Changing a minibinder against a Sulfolobaceae ferredoxin subunit

The target is the ferredoxin subunit of nitrite reductase and ring-hydroxylating dioxygenase from Sulfolobaceae.

Target sequence: MPWYKRIINQIITADQLFHFYIPVSGLKSVIVDRPEMRVGEKKKVLIGDKEILLFYLGGDRYLAFDSKCPHLGCDLSKVGVLIREELVCQCHFSHFSVVDGRPIKGASKRPIRVYPVKVEGGKLILG

Starting minibinder: SRRKRRKIIKAIKEILDFFKDPDDRKAFLEIVKDMLKKSPNISIADRQEFYDRFTEILDKRYPGDEDKESELYKLFDKIVALL

A model of the two together, with the target as the first chain:
Amino acid sequence: MPWYKRIINQIITADQLFHFYIPVSGLKSVIVDRPEMRVGEKKKVLIGDKEILLFYLGGDRYLAFDSKCPHLGCDLSKVGVLIREELVCQCHFSHFSVVDGRPIKGASKRPIRVYPVKVEGGKLILG
Amino acid sequence: SRRKRRKIIKAIKEILDFFKDPDDRKAFLEIVKDMLKKSPNISIADRQEFYDRFTEILDKRYPGDEDKESELYKLFDKIVALL
């Protein structure tokens, strides 16, 4: 039996052992079905009222971001491309680190939110 | 068309009003000149060069002024869209 399931059950009631799984502002992880995607494909997925941009890199490797560029709100599902380790918005050529979303160069001085992605049992866990 | 030309000229003049320094005005007009030379066959790589040059002027002249930078990007977008 996976050891983390026992710990998860305790944390639901106590919330002290889950700081490792609650990465930002105390938000809970969101679990979604693993979508069918080709390697290199990007897809905008709707989770509640949030539009999240998902890239599939093959195997269990995904990247997830806000779908709107923090500069002027361009739709990155249309104009976002991955180049090396950077997300690039082709509206005004803002470049963001895929690791932490920090602005590297270009128009945006604001970071983009990056959602950690974990694959478990046919599901994606978005943090 | 004559309406397109007038709109482009208007947007150019509005941008020039933001730039008091003659060197900034000259740098901006060189971008416009280079865009006109490549119009209507402006590639993605060309757009990146033009926007990077425009961003350089804005970062130098209006560092941290998000409202002015946003207005200037919107004006520049109008020029690019009409070319």

Every structure and every shift in binding here is computed, not measured.

Mutant 1. Two changes go into the binder's third helix: glutamine 48 to leucine and tyrosine 51 to isoleucine. Both original residues rest against the target's Phe93, and Tyr51 also meets its His92. The mutant is predicted to perform far worse than the running best, still the starting design. No reliable bound structure emerges. Isoleucine may be a poor substitute for a broad aromatic ring, though either change could be responsible.

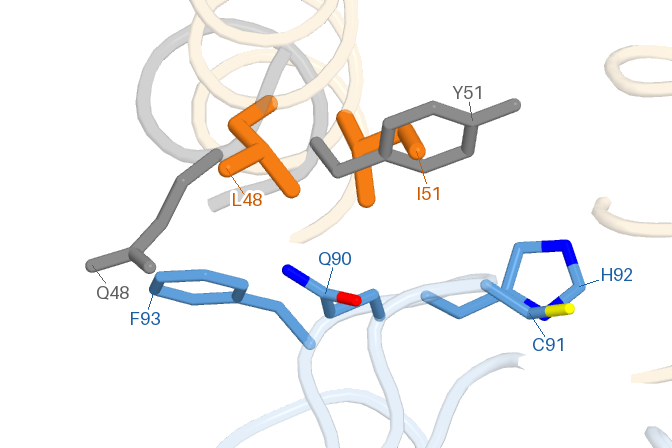
Binder changes Gln48 to leucine and Tyr51 to isoleucine near target His92 and Phe93, with old side chains gray, new ones orange and target residues blue. Each close-up shows one of several predicted models, with close polar atoms joined by dashes; the description keeps to bonds found in a majority of the models.

Mutant 2. The same helix takes glutamine 48 to phenylalanine, tyrosine 51 to tryptophan and threonine 55 to aspartate. The first two sites cover the target's Phe93, while Thr55 grazes its Gly106, Ala107 and Lys109. The predicted outcome is a large loss of affinity. The binder finds no convincing position, perhaps because two bulkier side chains crowd one target ring.

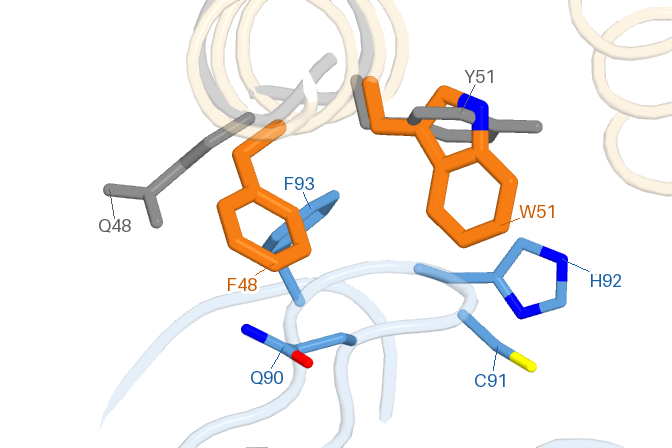
Binder Tyr51 to tryptophan and Gln48 to phenylalanine, overlaid on the earlier pose beside target His92 and Phe93.

Mutant 3. Here the binder gets glutamine 48 to arginine, tyrosine 51 to phenylalanine and aspartate 59 to tyrosine. Alongside the first two residues' contacts with target Phe93, Asp59 forms a salt bridge to target Lys109. Together these changes sharply weaken predicted binding and leave the placement uncertain. Tyrosine cannot supply that bridge's negative charge, but this is only one possible cause.

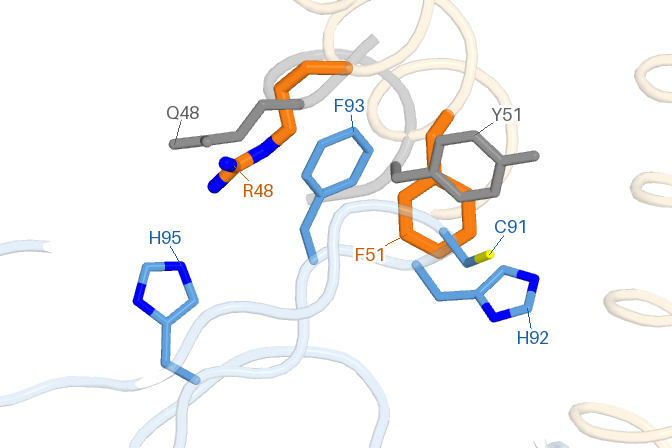
Binder Tyr51 to phenylalanine and Gln48 to arginine near target His92, Phe93 and His95.

Mutant 4. Tyrosine 51 to histidine alone alters the binder ring lying against target His92 and Phe93. This binder is expected to engage the target less tightly than the running best does. His51 keeps both contacts and hydrogen bonds to the backbone of target Cys91, while binder Arg47 loses its own bond to that backbone. The smaller, more polar ring probably covers this aromatic patch less well.

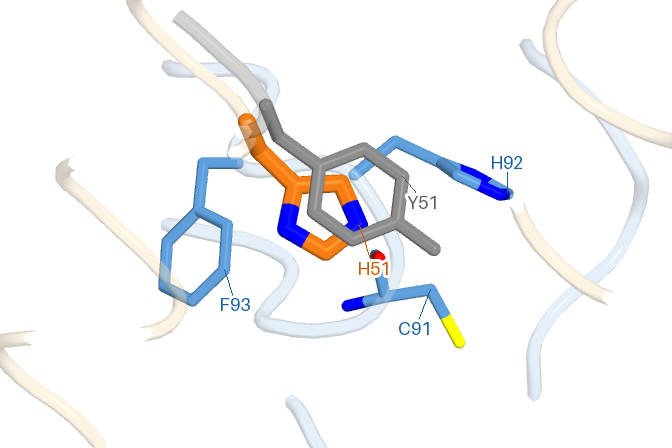
Binder Tyr51 to histidine beside target Cys91, His92 and Phe93.

Mutant 5. Next come tyrosine 51 to arginine, threonine 55 to serine and aspartate 59 to glutamine. These binder residues run along helix 3, from the target's His92 and Phe93, past its Gly106, to the salt bridge with its Lys109. With these changes, the predicted verdict is severe impairment. No trustworthy complex forms in the model. Losing a ring and a charge pair together could explain it.

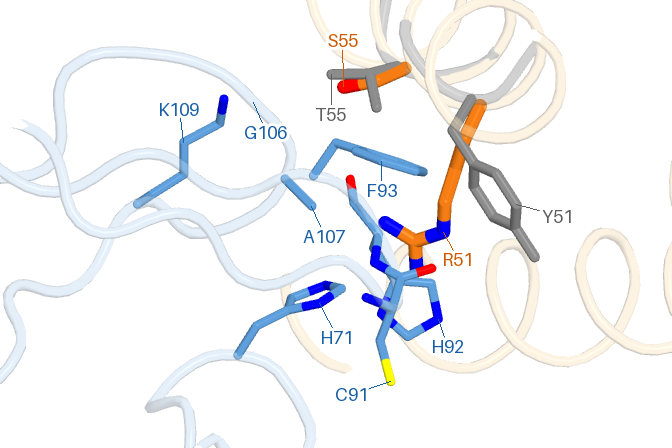
Binder Tyr51 to arginine and Thr55 to serine, overlaid on the earlier pose near target His92, Phe93, Gly106 and Lys109.

Mutant 6. In the binder's fourth helix, the change is serine 70 to lysine. The short serine only brushes target Leu72. This mutant is predicted to outperform the running best, and takes its place. Lys70 lies against Leu72, suggesting that its long hydrocarbon stem adds useful contact, enough to offset bringing a positive charge near target Arg110.

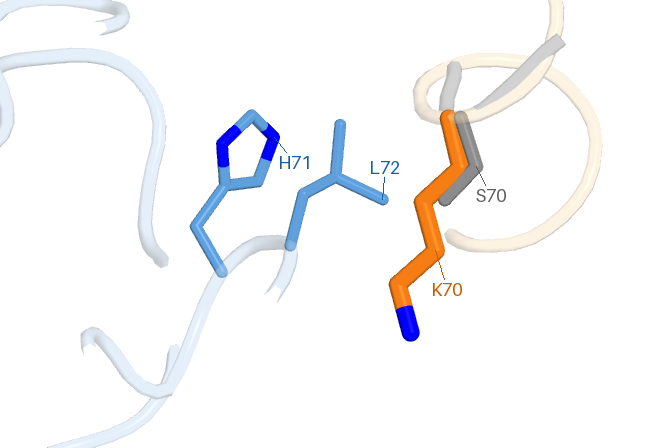
Binder Ser70 to lysine beside target His71 and Leu72.

Mutant 7. The binder now takes tyrosine 51 to lysine, tyrosine 73 to phenylalanine and aspartate 77 to tyrosine. All three original residues touch target His92, with Asp77 hydrogen bonding to it. Tyr73, in helix 4, also contacts target His71 and Ala107. The prediction is a steep drop in affinity. There is no dependable pose, and remodelling three neighbors of His92 at once may simply dismantle its seat.

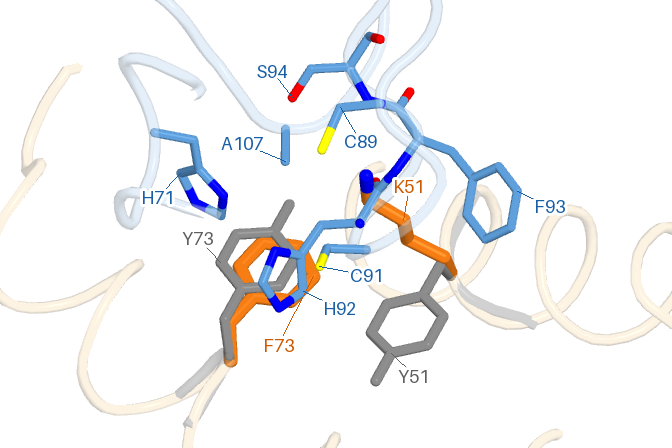
Binder Tyr73 to phenylalanine and Tyr51 to lysine, overlaid on the earlier pose around target His71, His92 and Phe93.

Mutant 8. Tyrosine 73 to lysine is tried alone, replacing the binder ring that meets target His71, His92 and Ala107. The change greatly weakens modelled binding. The complex can no longer be placed with confidence. A flexible, charged chain probably cannot stand in for a flat ring between two histidines.

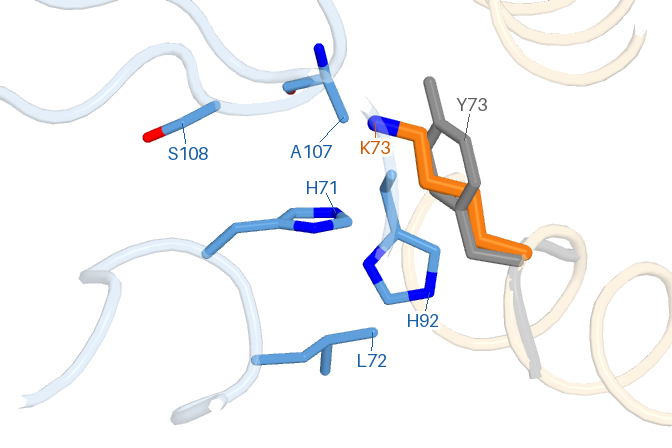
Binder Tyr73 to lysine, overlaid on the earlier pose near target His71, His92 and Ala107.

Mutant 9. Aspartate 52 to methionine changes a helix 3 residue of the binder that only skims target Phe93. The resulting binder is expected to hold the target far less tightly than the running best does. Its docking becomes uncertain, which so faint an original contact does not explain.

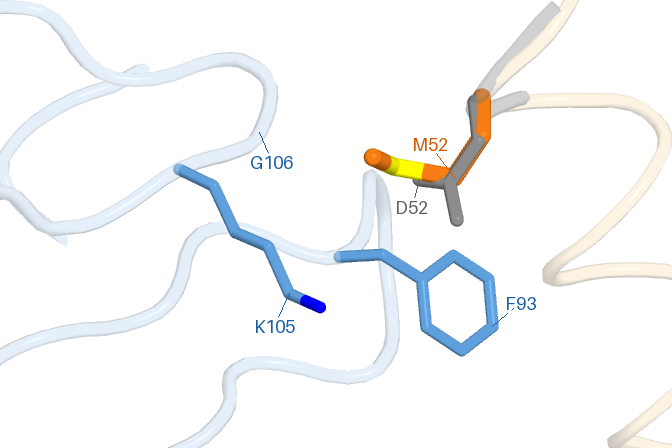
Binder Asp52 to methionine near target Phe93, Lys105 and Gly106.

Mutant 10. Aspartate 77 to alanine trims the binder side chain in helix 4 that both touches and hydrogen bonds to target His92. The computed verdict is major impairment. No clear binding arrangement survives. Since alanine offers no side-chain acceptor, that hydrogen bond likely helps anchor the interface.

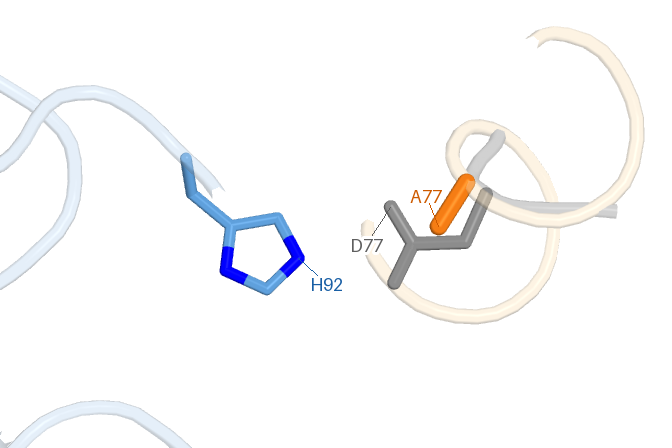
Binder Asp77 to alanine, overlaid on the earlier pose beside target His92.

Mutant 11. Back in helix 3, isoleucine 44 to asparagine replaces another binder contact with target Phe93. The mutant is predicted to perform worse than the running best. Asn44 still reaches the ring, so the cost probably reflects the kind of contact: a polar amide suits phenylalanine less well than a branched hydrocarbon does.

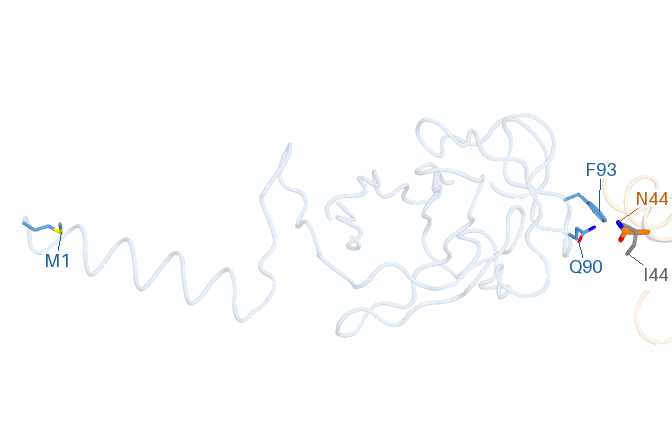
Binder Ile44 to asparagine near target Met1, Gln90 and Phe93.

Mutant 12. Three binder helices change, with lysine 13 to arginine, glutamine 48 to glutamate and tyrosine 73 to phenylalanine. Lys13, in helix 1, has no lasting target contact. Gln48 touches target Phe93, and Tyr73 touches target His71, His92 and Ala107. The predicted outcome is a gain of affinity, and all three are carried forward. Glu48 stays on Phe93 while adding a hydrogen bond to target His95 and a salt bridge to target Lys105. Phe73 keeps the tyrosine's partners, and Arg13 remains uninvolved. Binder Arg47 and Thr55 lose contacts with target Cys91 and Gly106, respectively. The new charge pair is a plausible source of the gain, though this mutant cannot separate the changes.

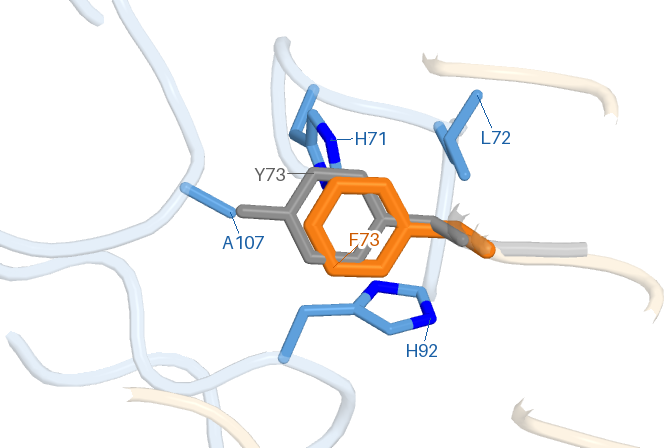
Binder Tyr73 to phenylalanine among target His71, Leu72, His92 and Ala107.

Mutant 13. Lysine 70 to arginine swaps the binder residue resting on target Leu72. The change has essentially no effect on predicted binding, so lysine stays. Arg70 maintains the contact, and binder Phe73 now reaches Leu72 too. Either long side chain seems able to cover this leucine.

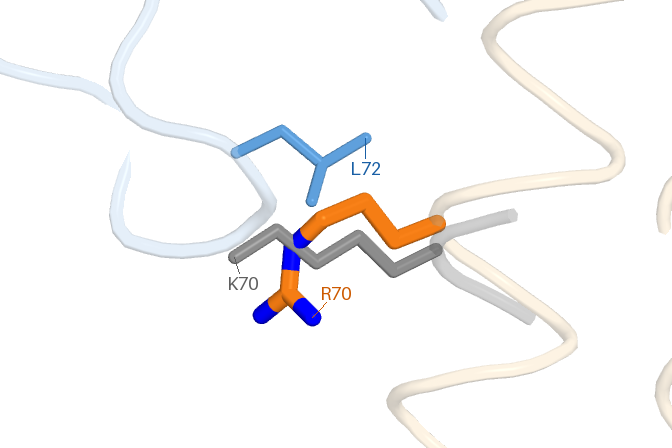
Binder Lys70 to arginine beside target Leu72.

Mutant 14. Glutamate 48 to glutamine restores the binder's original residue where glutamate engages target Phe93, His95 and Lys105. This binder is modelled as engaging the target much less tightly than the running best does. Gln48 keeps only the Phe93 contact. The two side chains are nearly the same shape, so the result points to the negative charge and its polar bonds, and supports a leading role for Glu48 in mutant 12.

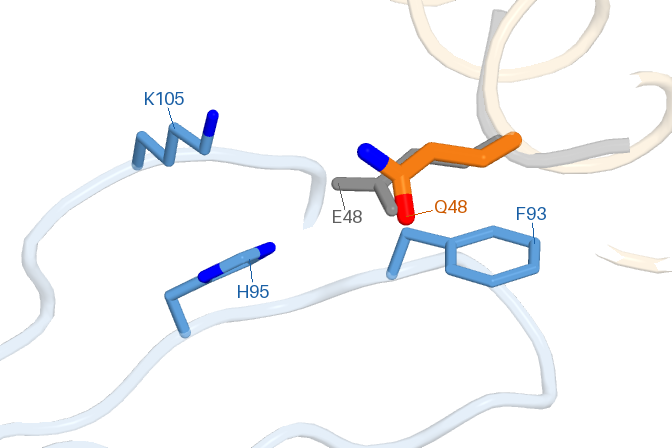
Binder Glu48 to glutamine near target Phe93, His95 and Lys105.

Mutant 15. Helix 4 of the binder receives glutamate 66 to arginine and lysine 74 to alanine. Glu66 forms a salt bridge with target Arg110, while Lys74 has no regular partner on the target. The predicted verdict is improvement, and both changes join the running best. Arg66 hydrogen bonds to the backbone of target His71 and lies against Arg110 despite their like charges. Binder Glu69 gains a hydrogen bond to His71, Phe73 trades target Ala107 for Leu72, and Ala74 makes no steady contact. A closer fit to the His71 loop may outweigh the lost bridge, but neither change is tested alone.

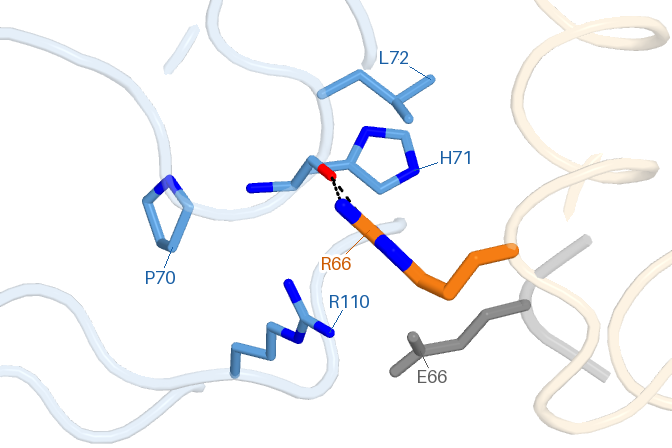
Binder Glu66 to arginine near target Pro70, His71, Leu72 and Arg110.

Mutant 16. The changes are glutamate 48 to valine and glutamate 69 to glycine. Binder Glu48 engages target Phe93, His95 and Lys105, and Glu69, in helix 4, bonds to target His71. The mutant is predicted to fare far worse than the running best. It has no credible bound pose. Neither replacement can make those polar bonds, and glycine may also loosen the helix.

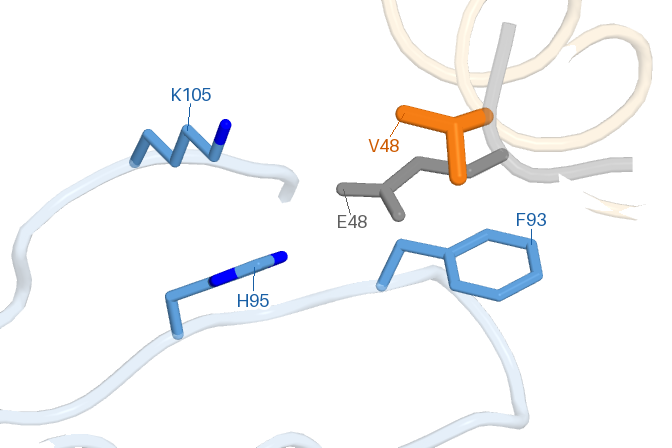
Binder Glu48 to valine near target Phe93, His95 and Lys105.

Mutant 17. The binder takes tyrosine 51 to phenylalanine, aspartate 59 to glycine and glutamate 69 to phenylalanine. The original residues respectively cover target His92 and Phe93, pair with target Lys109 and bond to target His71. The predicted outcome is a heavy loss of affinity. The placement is again unreliable. Two polar links disappear together, so the missing tyrosine hydroxyl cannot be singled out.

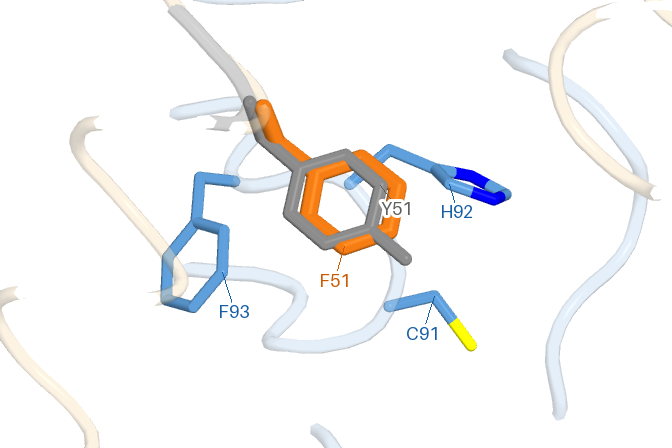
Binder Tyr51 to phenylalanine, overlaid on the earlier pose beside target Cys91, His92 and Phe93.

The best design overall is mutant 15, which carries Arg13, Glu48, Arg66, Lys70, Phe73 and Ala74. It is predicted to bind far better than the start, with a confidently modelled interface.

Final minibinder: SRRKRRKIIKAIREILDFFKDPDDRKAFLEIVKDMLKKSPNISIADREEFYDRFTEILDKRYPGDRDKEKELFALFDKIVALL

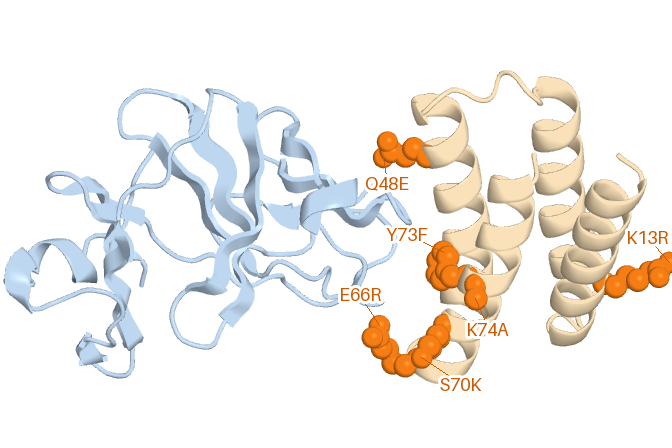
The final complex, with the target pale blue, the binder pale orange and side chains that differ from the start as orange spheres.

The predictions favor a binder that surrounds the target's His92 and Phe93 using helices 3 and 4. On helix 3, that means hydrophobic Ile44 and aromatic Tyr51 against Phe93, with a negative Glu48 reaching the target's His95 and Lys105. Binder Arg47, bonded to the backbone of target Gln90, and Asp59, paired with target Lys109, also persist, though neither is tested alone.

On helix 4, the predictions favor an aromatic ring at binder position 73, a hydrogen bond acceptor like Asp77 for target His92, and a long lysine or arginine at 70 over target Leu72. Binder Arg66 and Glu69 hold the target's His71 in the best design, with the caveat that Arg66 arrives together with Ala74.

The changes to avoid, by these predictions, are neutralizing binder position 48, making 44 polar, putting lysine at 73, trimming 77 to alanine and placing methionine at 52. Tyr51 is also best left alone, since every mutant that replaces it has weaker predicted binding, although only histidine is tried by itself.